A Small Binder Against the Ribosome Hibernation Promoting Factor

A binder for this site must cover two unlike surfaces at once. The target is a bacterial ribosome hibernation promoting factor, a protein that helps idle ribosomes wait out hard times. One part of the site is greasy: Leu59, Phe156, Val158, Val167, Val169 and Ile181 lie on its strands, with Leu137 and Pro183 in nearby loops. Beside them runs a helix rich in positive charge, carrying Lys80, Arg87 and Arg91, along with Gln84 and His95. Polar loop residues, among them His154, Thr155 and His174, complete the site. Hydrophobic side chains suit the first surface, acidic ones the second, and the loops call for hydrogen bonds. All structures here are computer predictions, and each effect on binding is a model's own judgement of the interface, not a laboratory measurement.

Target sequence: MQLSITGRNLEVTEALRNYVAEKLGKVERFLDAVPAAHVVLSVEKYRHIAEVTLPVRDLTIRAEESTPDLYASIDLVVDKIERQIRRYKGRIVRHWARGGERGSREGGARRASGAPPAEEPEEEPAPRVVKVKRFALKPATVDEAILQMDLLGHTFFVFQNALSDQVNVLYRRHDGQYGLIEPEG

The starting design is a 70-residue minibinder. Its strands place Leu6, Ile8, Phe17, Leu19, Ile67 and Ile69 against the target's hydrophobic residues, while its first helix turns Glu37, Asp38 and Glu45 toward the target's arginines.

Starting design: GPIMTLEIIVTEESIRFILGGREEEVRLEDPNERYTEDDAYEMAEEAIDQGLEVEVEQRGKRVRLRITIQ

Here is the predicted structure of the unmutated complex.
Amino acid sequence: MQLSITGRNLEVTEALRNYVAEKLGKVERFLDAVPAAHVVLSVEKYRHIAEVTLPVRDLTIRAEESTPDLYASIDLVVDKIERQIRRYKGRIVRHWARGGERGSREGGARRASGAPPAEEPEEEPAPRVVKVKRFALKPATVDEAILQMDLLGHTFFVFQNALSDQVNVLYRRHDGQYGLIEPEG
Amino acid sequence: GPIMTLEIIVTEESIRFILGGREEEVRLEDPNERYTEDDAYEMAEEAIDQGLEVEVEQRGKRVRLRITIQ
């Protein structure tokens, strides 16, 4: 993990660097690859603030905690980041697997360990196309966007309006009707 | 073309959408219901499923999604 630590109104000592590195190092094992983490440690009177920014694929997670003790703030913010990573990872697995079989696989069988040695399991997970690298919005009419949003079961939908060539956002209003957001030109 | 940003701000009482100078809000009417961080992360997942880049910033119970559209 590449780690960038910035101090504001405090000196980032070697002890602080090592503590942050150790705490975030434990989080890294919940992710396949985390290219960088950005940490800002600051002090404002009696508040010791720890902020962590962590890019994970197409998502950037950022959290902050503030307490009277900087080490406690670091502990809390790392715990929050870990929880957010676990939620995100669990949702990604559910999303891509789509309807993972709810039925049990085989009532508690298990036994299967006889794995030959050296199994090179490369969970090279990844197809190279890892996730959500679609950048082009296809033009759509508002009616087509409504159908797409409903088919996906989504609560909002971003599209390029085929009539205006502008990005629009469709969302579900509280009264159950659809709302449309068009940017001011 | 120019980069467009959609911001979605989720609080316990409302979800706000901000796009290009326009702003719309969905508020909960039932005082016993609350949006949660789970609702915000579900919206982030929806944006990712649509092929969008998403940044999530959480401060307490307030979650801000920043979605970049090219």
């Amino acid at each position: 993990m590449q780690l960038s630590i910035t101090g504001r109104n405090l000196e980032v000592t070697e002890a602080l660097r090592n503590y942050v590195a150790e705490k975030l190092g434990k989080v890294e094992r919940f992710l396949d690859a985390v290219p960088a983490a950005h940490v800002v440690l600051s002090v404002e009177k009696y508040r010791h603030i720890a902020e962590v920014t962590l890019p994970v694929r197409d998502l950037t997670i950022r959290a902050e905690e503030s307490t009277p003790d900087l080490y406690a703030s670091i502990d809390l913010v790392v715990d929050k980041i870990e929880r957010q990573i676990r939620r995100y990872k669990g949702r990604i697995v559910r999303h891509w697997a789509r309807g993972g079989e709810r039925g049990s696989r085989e009532g508690g069988a298990r036994r299967a360990s006889g794995a030959p040695p050296a199994e090179e399991p490369e969970e090279e997970p990844a197809p190279r196309v890892v996730k959500v690298k679609r950048f082009a919005l296809k033009p759509a009419t508002v009616d087509e966007a409504i159908l797409q949003m409903d088919l996906l079961g989504h609560t909002f939908f971003v599209f390029q309006n085929a009539l205006s060539d502008q990005v629009n956002v469709l969302y579900r209003r509280h009264d159950g009707q659809y709302g449309l957001i068009e940017p001011e030109g | 073309g120019p980069i467009m940003t959609l911001e979605i701000i989720v609080t316990e009482e409302s979800i706000r959408f901000i796009l290009g100078g326009r702003e719309e809000e969905v508020r909960l009417e039932d005082p016993n219901e609350r949006y949660t961080e789970d609702d915000a992360y579900e919206m982030a997942e929806e944006a990712i499923d649509q092929g969008l880049e998403v940044e999530v910033e959480q401060r307490g119970k307030r979650v801000r999604l920043r979605i970049t559209i090219q």

The first variant carried four changes: Leu19Pro, Glu45Asn, Glu55Trp and Arg59Gln. The modelled interaction became far weaker, and the starting design remained the working design. In that design, Leu19 on the second strand packed against the target's Ile181 and Pro183, Glu45 on the helix lay against Arg91, and on the fourth strand Glu55 paired with Arg62 and Arg59 with Glu64. The variant had no credible placement on the target, so its new contacts cannot be read. Proline is a poor fit within a strand and may have contributed, but the four effects cannot be separated.

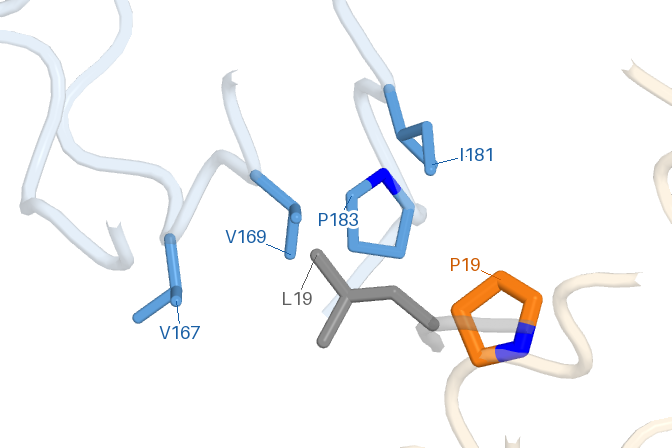
Leu19Pro, with the old side chain in gray, the new one in orange and the target's Val167, Val169, Ile181 and Pro183 in blue. Each close-up shows one of several predicted models, with close polar atoms joined by dashes; a bond that most other predictions lack is treated as absent in the text.

The next variant made one change on the binder's helix, Glu46Gln. The modelled interaction grew stronger, and Gln46 was carried forward. Glu46 had packed on the target's His154 and Thr155 and hydrogen-bonded to Thr155, including its backbone. Gln46 kept those hydrogen bonds and the packing on His154, and exchanged packing on Thr155 for packing on Phe156. The neighbouring Gln50 also came to rest on His154. A likely reason is that a neutral amide sits more easily than a charge beside an aromatic ring while still hydrogen-bonding.

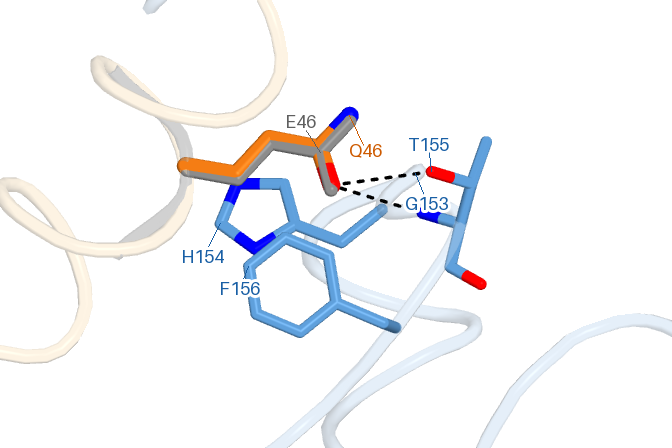
Glu46Gln beside the target's Gly153, His154, Thr155 and Phe156.

Glu53Pro came next, in the loop between the binder's helix and its fourth strand. The modelled interaction was essentially unchanged, so Glu53 stayed. Glu53 had no steady partner on the target, and Pro53 only brushed Asp58. Elsewhere, Glu37 exchanged its packing on Arg87 for a salt bridge with Arg83, while Asp38 and Tyr41 lost contacts with Arg91. A side chain with so little to do was probably easy to replace.

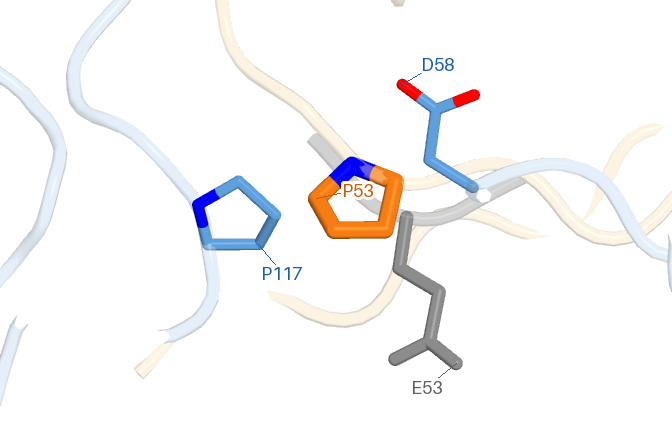
Glu53Pro near the target's Asp58 and Pro117.

Four changes followed together: Gly21Thr, Leu52Asp, Val54Met and Glu57Arg. This made the modelled interaction far weaker, and none was kept. Gly21, in a loop, had touched Glu184 only lightly, and Glu57 had done the same with Arg62. Leu52 had packed on Val158, and Val54 on Leu59 with a backbone hydrogen bond to Thr60. No trustworthy placement emerged for the variant. Putting a charged aspartate where leucine met a valine is one plausible cause, though the group hides each change's share.

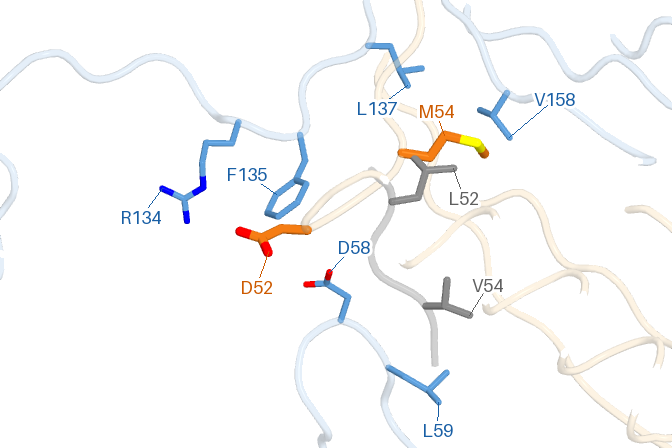
Leu52Asp and Val54Met, laid onto the earlier design's pose, with the target's Asp58, Leu59, Arg134, Phe135, Leu137 and Val158.

The following variant tested Arg27Lys, in the loop after the third strand. The modelled interaction held level, and Arg27 was retained. Both side chains made only slight contact with the target's His174. Since both are long and positively charged, the swap probably altered little that the target could sense.

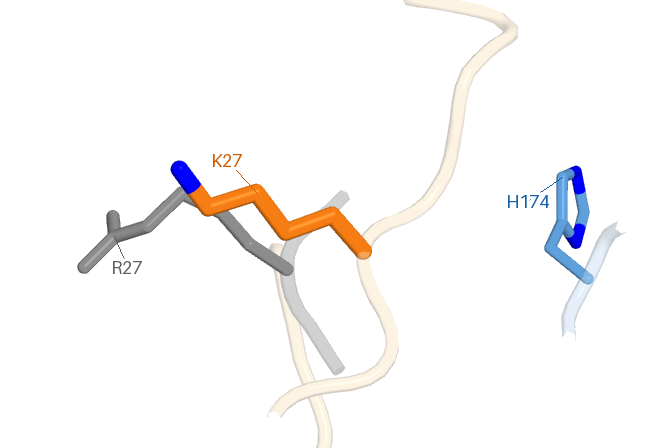
Arg27Lys beside the target's His174.

Another group combined Leu28Phe, Glu42Lys, Gln46Glu and Val56Ile. The modelled interaction neither gained nor lost noticeably, and the working design stood. Phe28 packed on His174, which Leu28 had hardly met, and Tyr35 gained a hydrogen bond to the same histidine. On the helix, Lys42 came close to Arg91, a meeting of like charges, while Glu46 again bonded to Thr155. Ile56 kept the strand's backbone hydrogen bonds to Thr60 and Arg62 and added packing on Leu59. Gains and losses may have offset one another, so the result does not judge any single change.

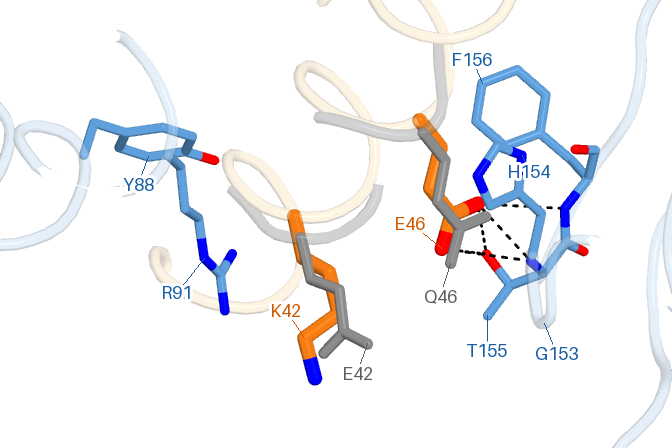
Gln46Glu and Glu42Lys near the target's Tyr88, Arg91, Gly153, His154, Thr155 and Phe156.

Position 19 was then revisited with Leu19Phe alone. The modelled interaction became stronger, and Phe19 joined the working design. Leu19 had packed on Val167, Asn168, Ile181 and Pro183. Phe19 kept the three hydrophobic partners and replaced Asn168 with Val169. Nearby, Arg22 gained a hydrogen bond to the backbone of Glu182, although Glu37 lost its contacts with Arg87 across the site. The larger, aromatic side chain probably covers this greasy patch more fully.

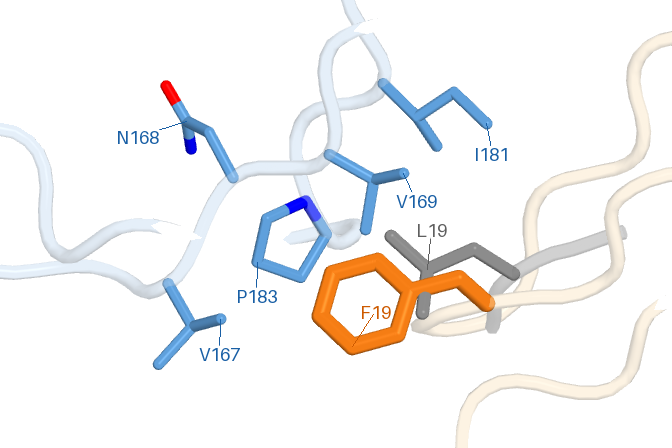
Leu19Phe against the target's Val167, Asn168, Val169, Ile181 and Pro183.

Glu53Pro was tried again, now in the presence of Phe19. Once more the modelled interaction stayed about where it was, and Glu53 remained. This time Glu53 had formed a salt bridge with the target's Arg134, which Pro53 gave up for faint contact with Val130 and Val132. Glu37 regained a salt bridge with Arg87, and Ile48 packed on Leu59. These gains elsewhere may have made up for the lost charge pair.

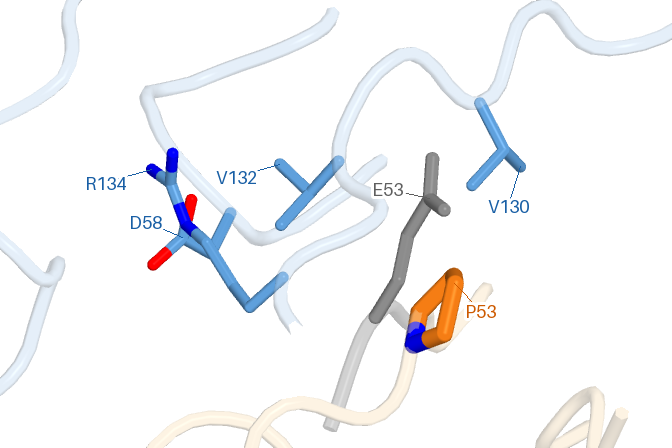
Glu53Pro near the target's Asp58, Val130, Val132 and Arg134.

The next variant brought together Gly21Met, Glu29Asn, Arg59Lys and Ile69Lys. The modelled interaction was much weaker, and all four were dropped. Glu29 had packed on His174, and Ile69, on the fifth strand, had packed on Leu137, Val158 and Val167; Gly21 and Arg59 had contributed little. The variant could not be placed reliably. Lysine's charge is ill suited to the hydrophobic pocket around position 69, which may be part of the explanation.

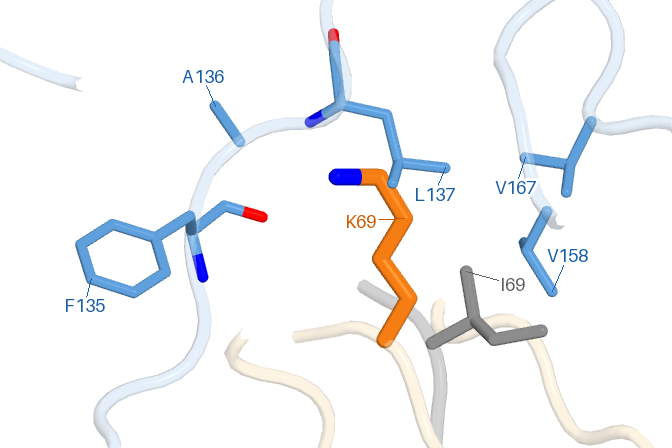
Ile69Lys, laid onto the earlier design's pose, with the target's Phe135, Ala136, Leu137, Val158 and Val167.

Val54Leu, a single change on the fourth strand, was next. It left the modelled interaction much as before, and Val54 was kept. Both side chains packed on the target's Leu59. With Leu54, the strand's backbone hydrogen-bonded to Asp58 and Thr60, but Ile69 lost its packing on Leu137. Two hydrophobic side chains of similar size appear to serve equally well here.

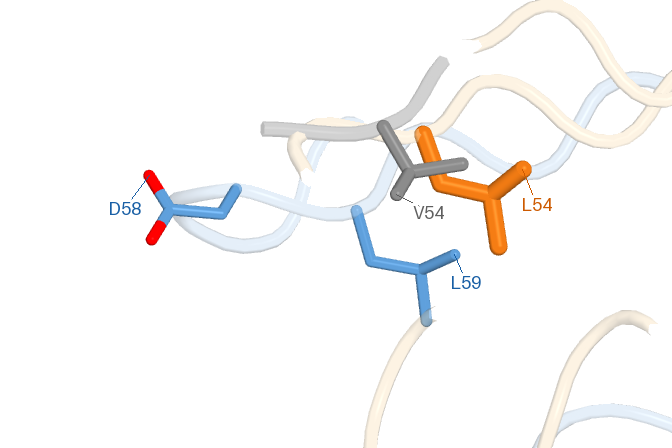
Val54Leu beside the target's Asp58 and Leu59.

Four loop changes were then made at once: Leu28Tyr, Glu29Leu, Leu52Phe and Glu53Pro. The modelled interaction strengthened, and all four entered the working design. Tyr28 packed on His174, where Leu28 had barely reached, and Leu29 kept Glu29's packing on that residue. Phe52 held on to Val158 and added Leu137. Pro53 gave up the salt bridge with Arg134. Tyr35 also gained a hydrogen bond to His174, while Val26 lost its packing there. Broader aromatic contact is a reasonable explanation, but the group does not show which change mattered most; Glu53Pro had made no difference alone.

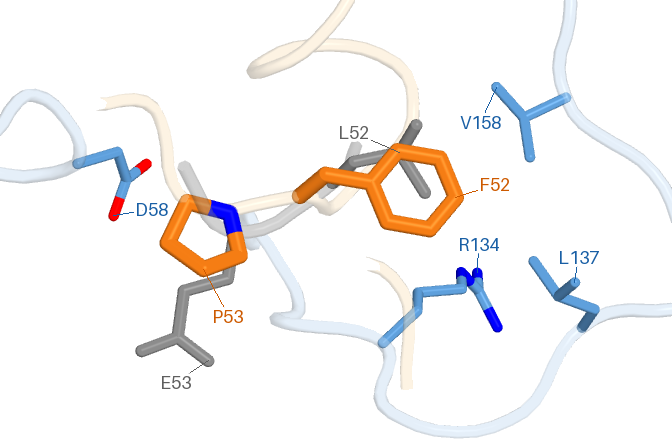
Leu52Phe and Glu53Pro near the target's Asp58, Arg134, Leu137 and Val158.

Tyr28Phe followed, removing only a hydroxyl group. The modelled interaction did not shift appreciably, and Tyr28 stayed. Both rings packed on the target's His174, and no hydrogen bond from Tyr28 had been seen. The aromatic ring, rather than the hydroxyl, probably does the work.

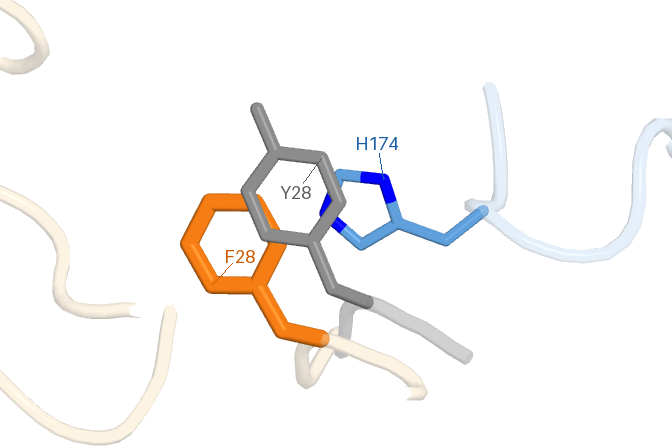
Tyr28Phe beside the target's His174.

Another variant joined Gly21Asn, Asp49Glu, Val54Ile and Ile67Arg. Its modelled interaction was far weaker, so the working design did not change. Asp49, on the helix, had packed on His154; Val54 had packed on Leu59 and bonded through its backbone to Thr60; Ile67, on the fifth strand, had packed on Phe156. The model found no dependable pose for the variant. Arginine brings charge to a hydrophobic contact at position 67, a possible cause that the other three changes leave unproven.

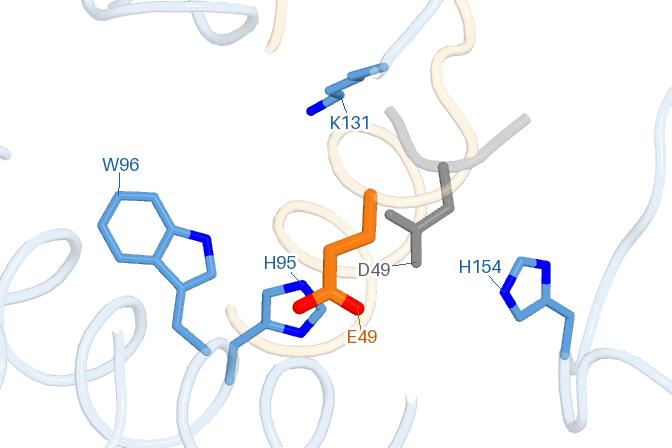
Asp49Glu, laid onto the earlier design's pose, with the target's His95, Trp96, Lys131 and His154.

Gln58Glu was tested alone, on the fourth strand. The modelled interaction weakened, and Gln58 was retained. Gln58 had only grazed Lys80 and Gln84. Glu58 packed on Gln84, hydrogen-bonded to it through its backbone, and formed a salt bridge with Arg87, while Tyr41 gained packing on Arg87 and Tyr88. On paper these are improvements, so the contacts do not explain the loss.

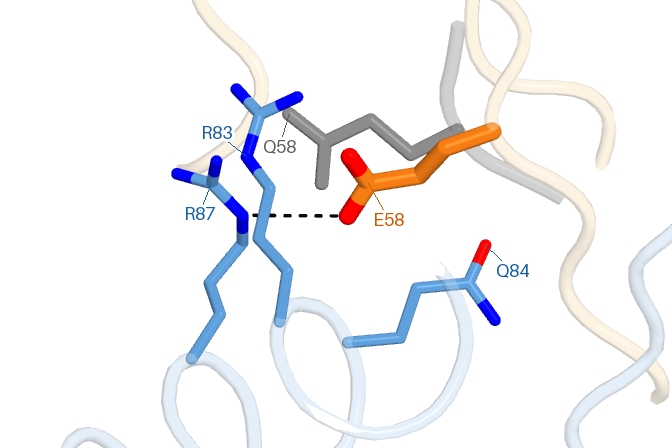
Gln58Glu near the target's Arg83, Gln84 and Arg87.

The next group was Leu29Phe, Glu45Gln, Gln50Ser and Val54Ser. The modelled interaction fell sharply, and none of the four was adopted. Leu29 had packed on His174. Glu45 had paired with Arg91 and hydrogen-bonded to His95, and Gln50 had bonded to His154 and to the backbone of Phe156 and Val158. Val54 had packed on Leu59. The variant's pose was too uncertain to show what replaced these contacts. Serine is much shorter than glutamine and may not span the same partners, but the blame cannot be divided.

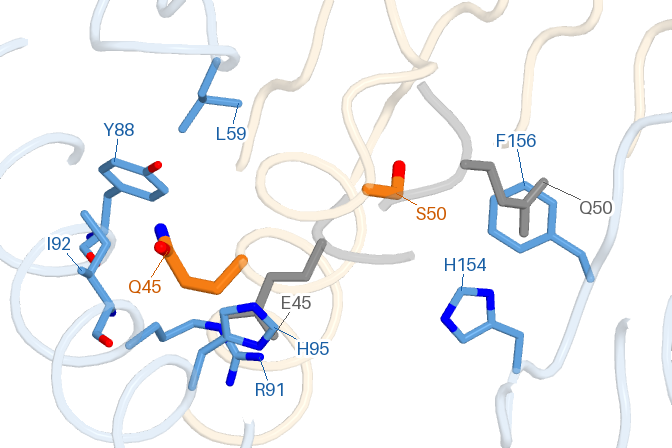
Gln50Ser and Glu45Gln, laid onto the earlier design's pose, with the target's Leu59, Tyr88, Arg91, Ile92, His95, His154 and Phe156.

Tyr28Phe then returned with Gln50His, Glu55Leu and Val56Thr. The modelled interaction was far weaker, and the working design was left alone. Phe28 still packed on His174. His50, however, only skimmed His154 and Phe157, losing the hydrogen bonds of Gln50, and Leu55 kept its packing on Thr60 but not the salt bridge with Arg62. Thr56 lost packing on Leu59 while gaining a hydrogen bond to Gln84. The loss of several polar contacts together probably contributed; Tyr28Phe had been neutral by itself.

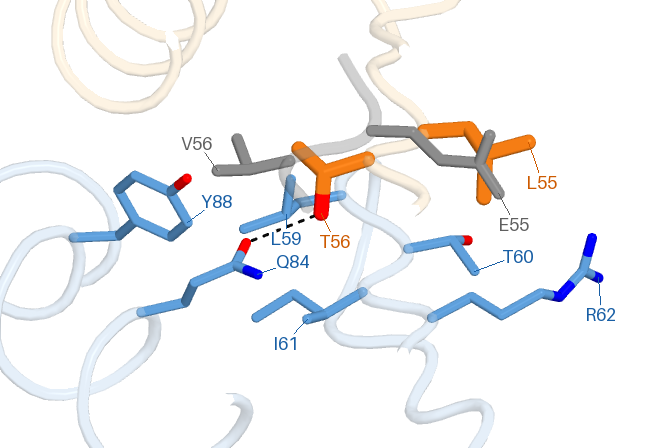
Val56Thr and Glu55Leu near the target's Leu59, Thr60, Ile61, Arg62, Gln84 and Tyr88.

A further group combined Phe19Leu, Tyr28Leu, Gln46Glu and Val56Ile. The modelled interaction weakened, and no change was carried over. The binder's pose also shifted. Leu19 lost Val167 and Val169 and met Asn168 instead, while Leu28 still packed on His174. Glu46 kept its bonds to Thr155, and Ile56 added packing on Ile61. Less hydrophobic cover at position 19 may account for some of the loss, though the shifted pose and the other changes blur the picture.

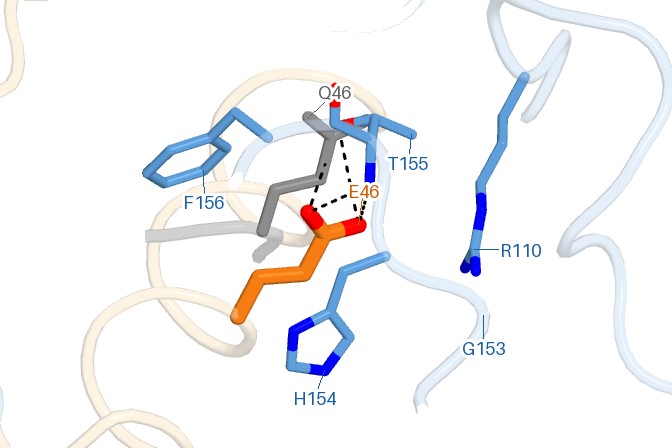
Gln46Glu near the target's Arg110, Gly153, His154, Thr155 and Phe156.

Glu57Trp, on the fourth strand, was made alone. The modelled interaction became far weaker, and Glu57 was kept. Glu57 had touched Arg62 only lightly, whereas Trp57 packed on it. Yet Phe17 lost Phe156, Gly20 lost its backbone hydrogen bond with Glu184, and Arg22 lost Ile181. The bulky tryptophan may have gained its local contact at the expense of the opposite side of the interface.

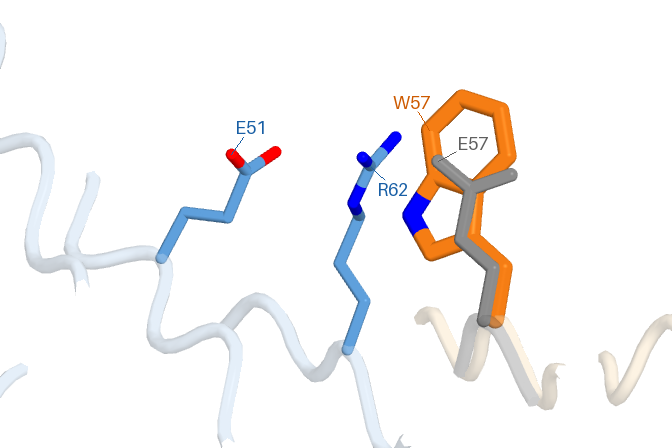
Glu57Trp near the target's Glu51 and Arg62, with the old binder laid onto the new pose.

The best design overall was therefore the working design that carried Leu19Phe, Leu28Tyr, Glu29Leu, Glu46Gln, Leu52Phe and Glu53Pro. Its modelled interaction was far stronger than that of the starting design.

Final design: GPIMTLEIIVTEESIRFIFGGREEEVRYLDPNERYTEDDAYEMAEQAIDQGFPVEVEQRGKRVRLRITIQ

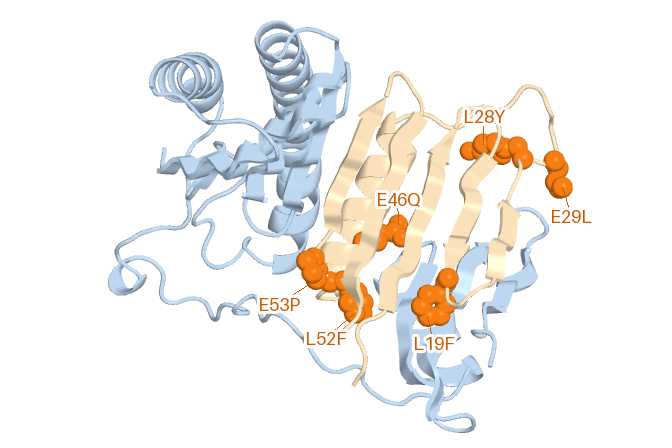
The whole final complex, with the target in pale blue, the binder in pale orange and the side chains that differ from the start as orange spheres.

What this target wants, as far as the predictions show, is broad hydrophobic cover framed by well-placed polar groups. Position 19 favors a large hydrophobic side chain against Val167, Val169, Ile181 and Pro183, with phenylalanine preferred to leucine. Ile67 and Ile69 meet similarly greasy surroundings, and charged replacements there appeared only in groups that failed badly. An aromatic residue at position 28 suits His174, with tyrosine and phenylalanine equivalent when compared directly. Phenylalanine at position 52 is promising, but it was tested only in company. Proline at position 53 is tolerated rather than shown to help.

On the helix, glutamine at position 46 was favored over glutamate in the one direct comparison; later groups containing glutamate gave mixed results. Gln50, with its hydrogen bonds to His154 and the nearby backbone, and Glu45, facing Arg91 and His95, both look worth keeping, although their replacements were never tested alone. On the fourth strand, position 54 accepts valine or leucine, and Glu55 offers a salt bridge to Arg62 that was missing or unreadable in the much weaker variants that replaced it. Gln58 is best left neutral and Glu57 best not replaced by tryptophan, since each of those changes weakened the modelled interaction alone. Gly21 also merits caution: every replacement came in a group that failed, so its own role remains unknown. The broader lesson is that a new local contact, even a salt bridge, does not guarantee a better predicted interface.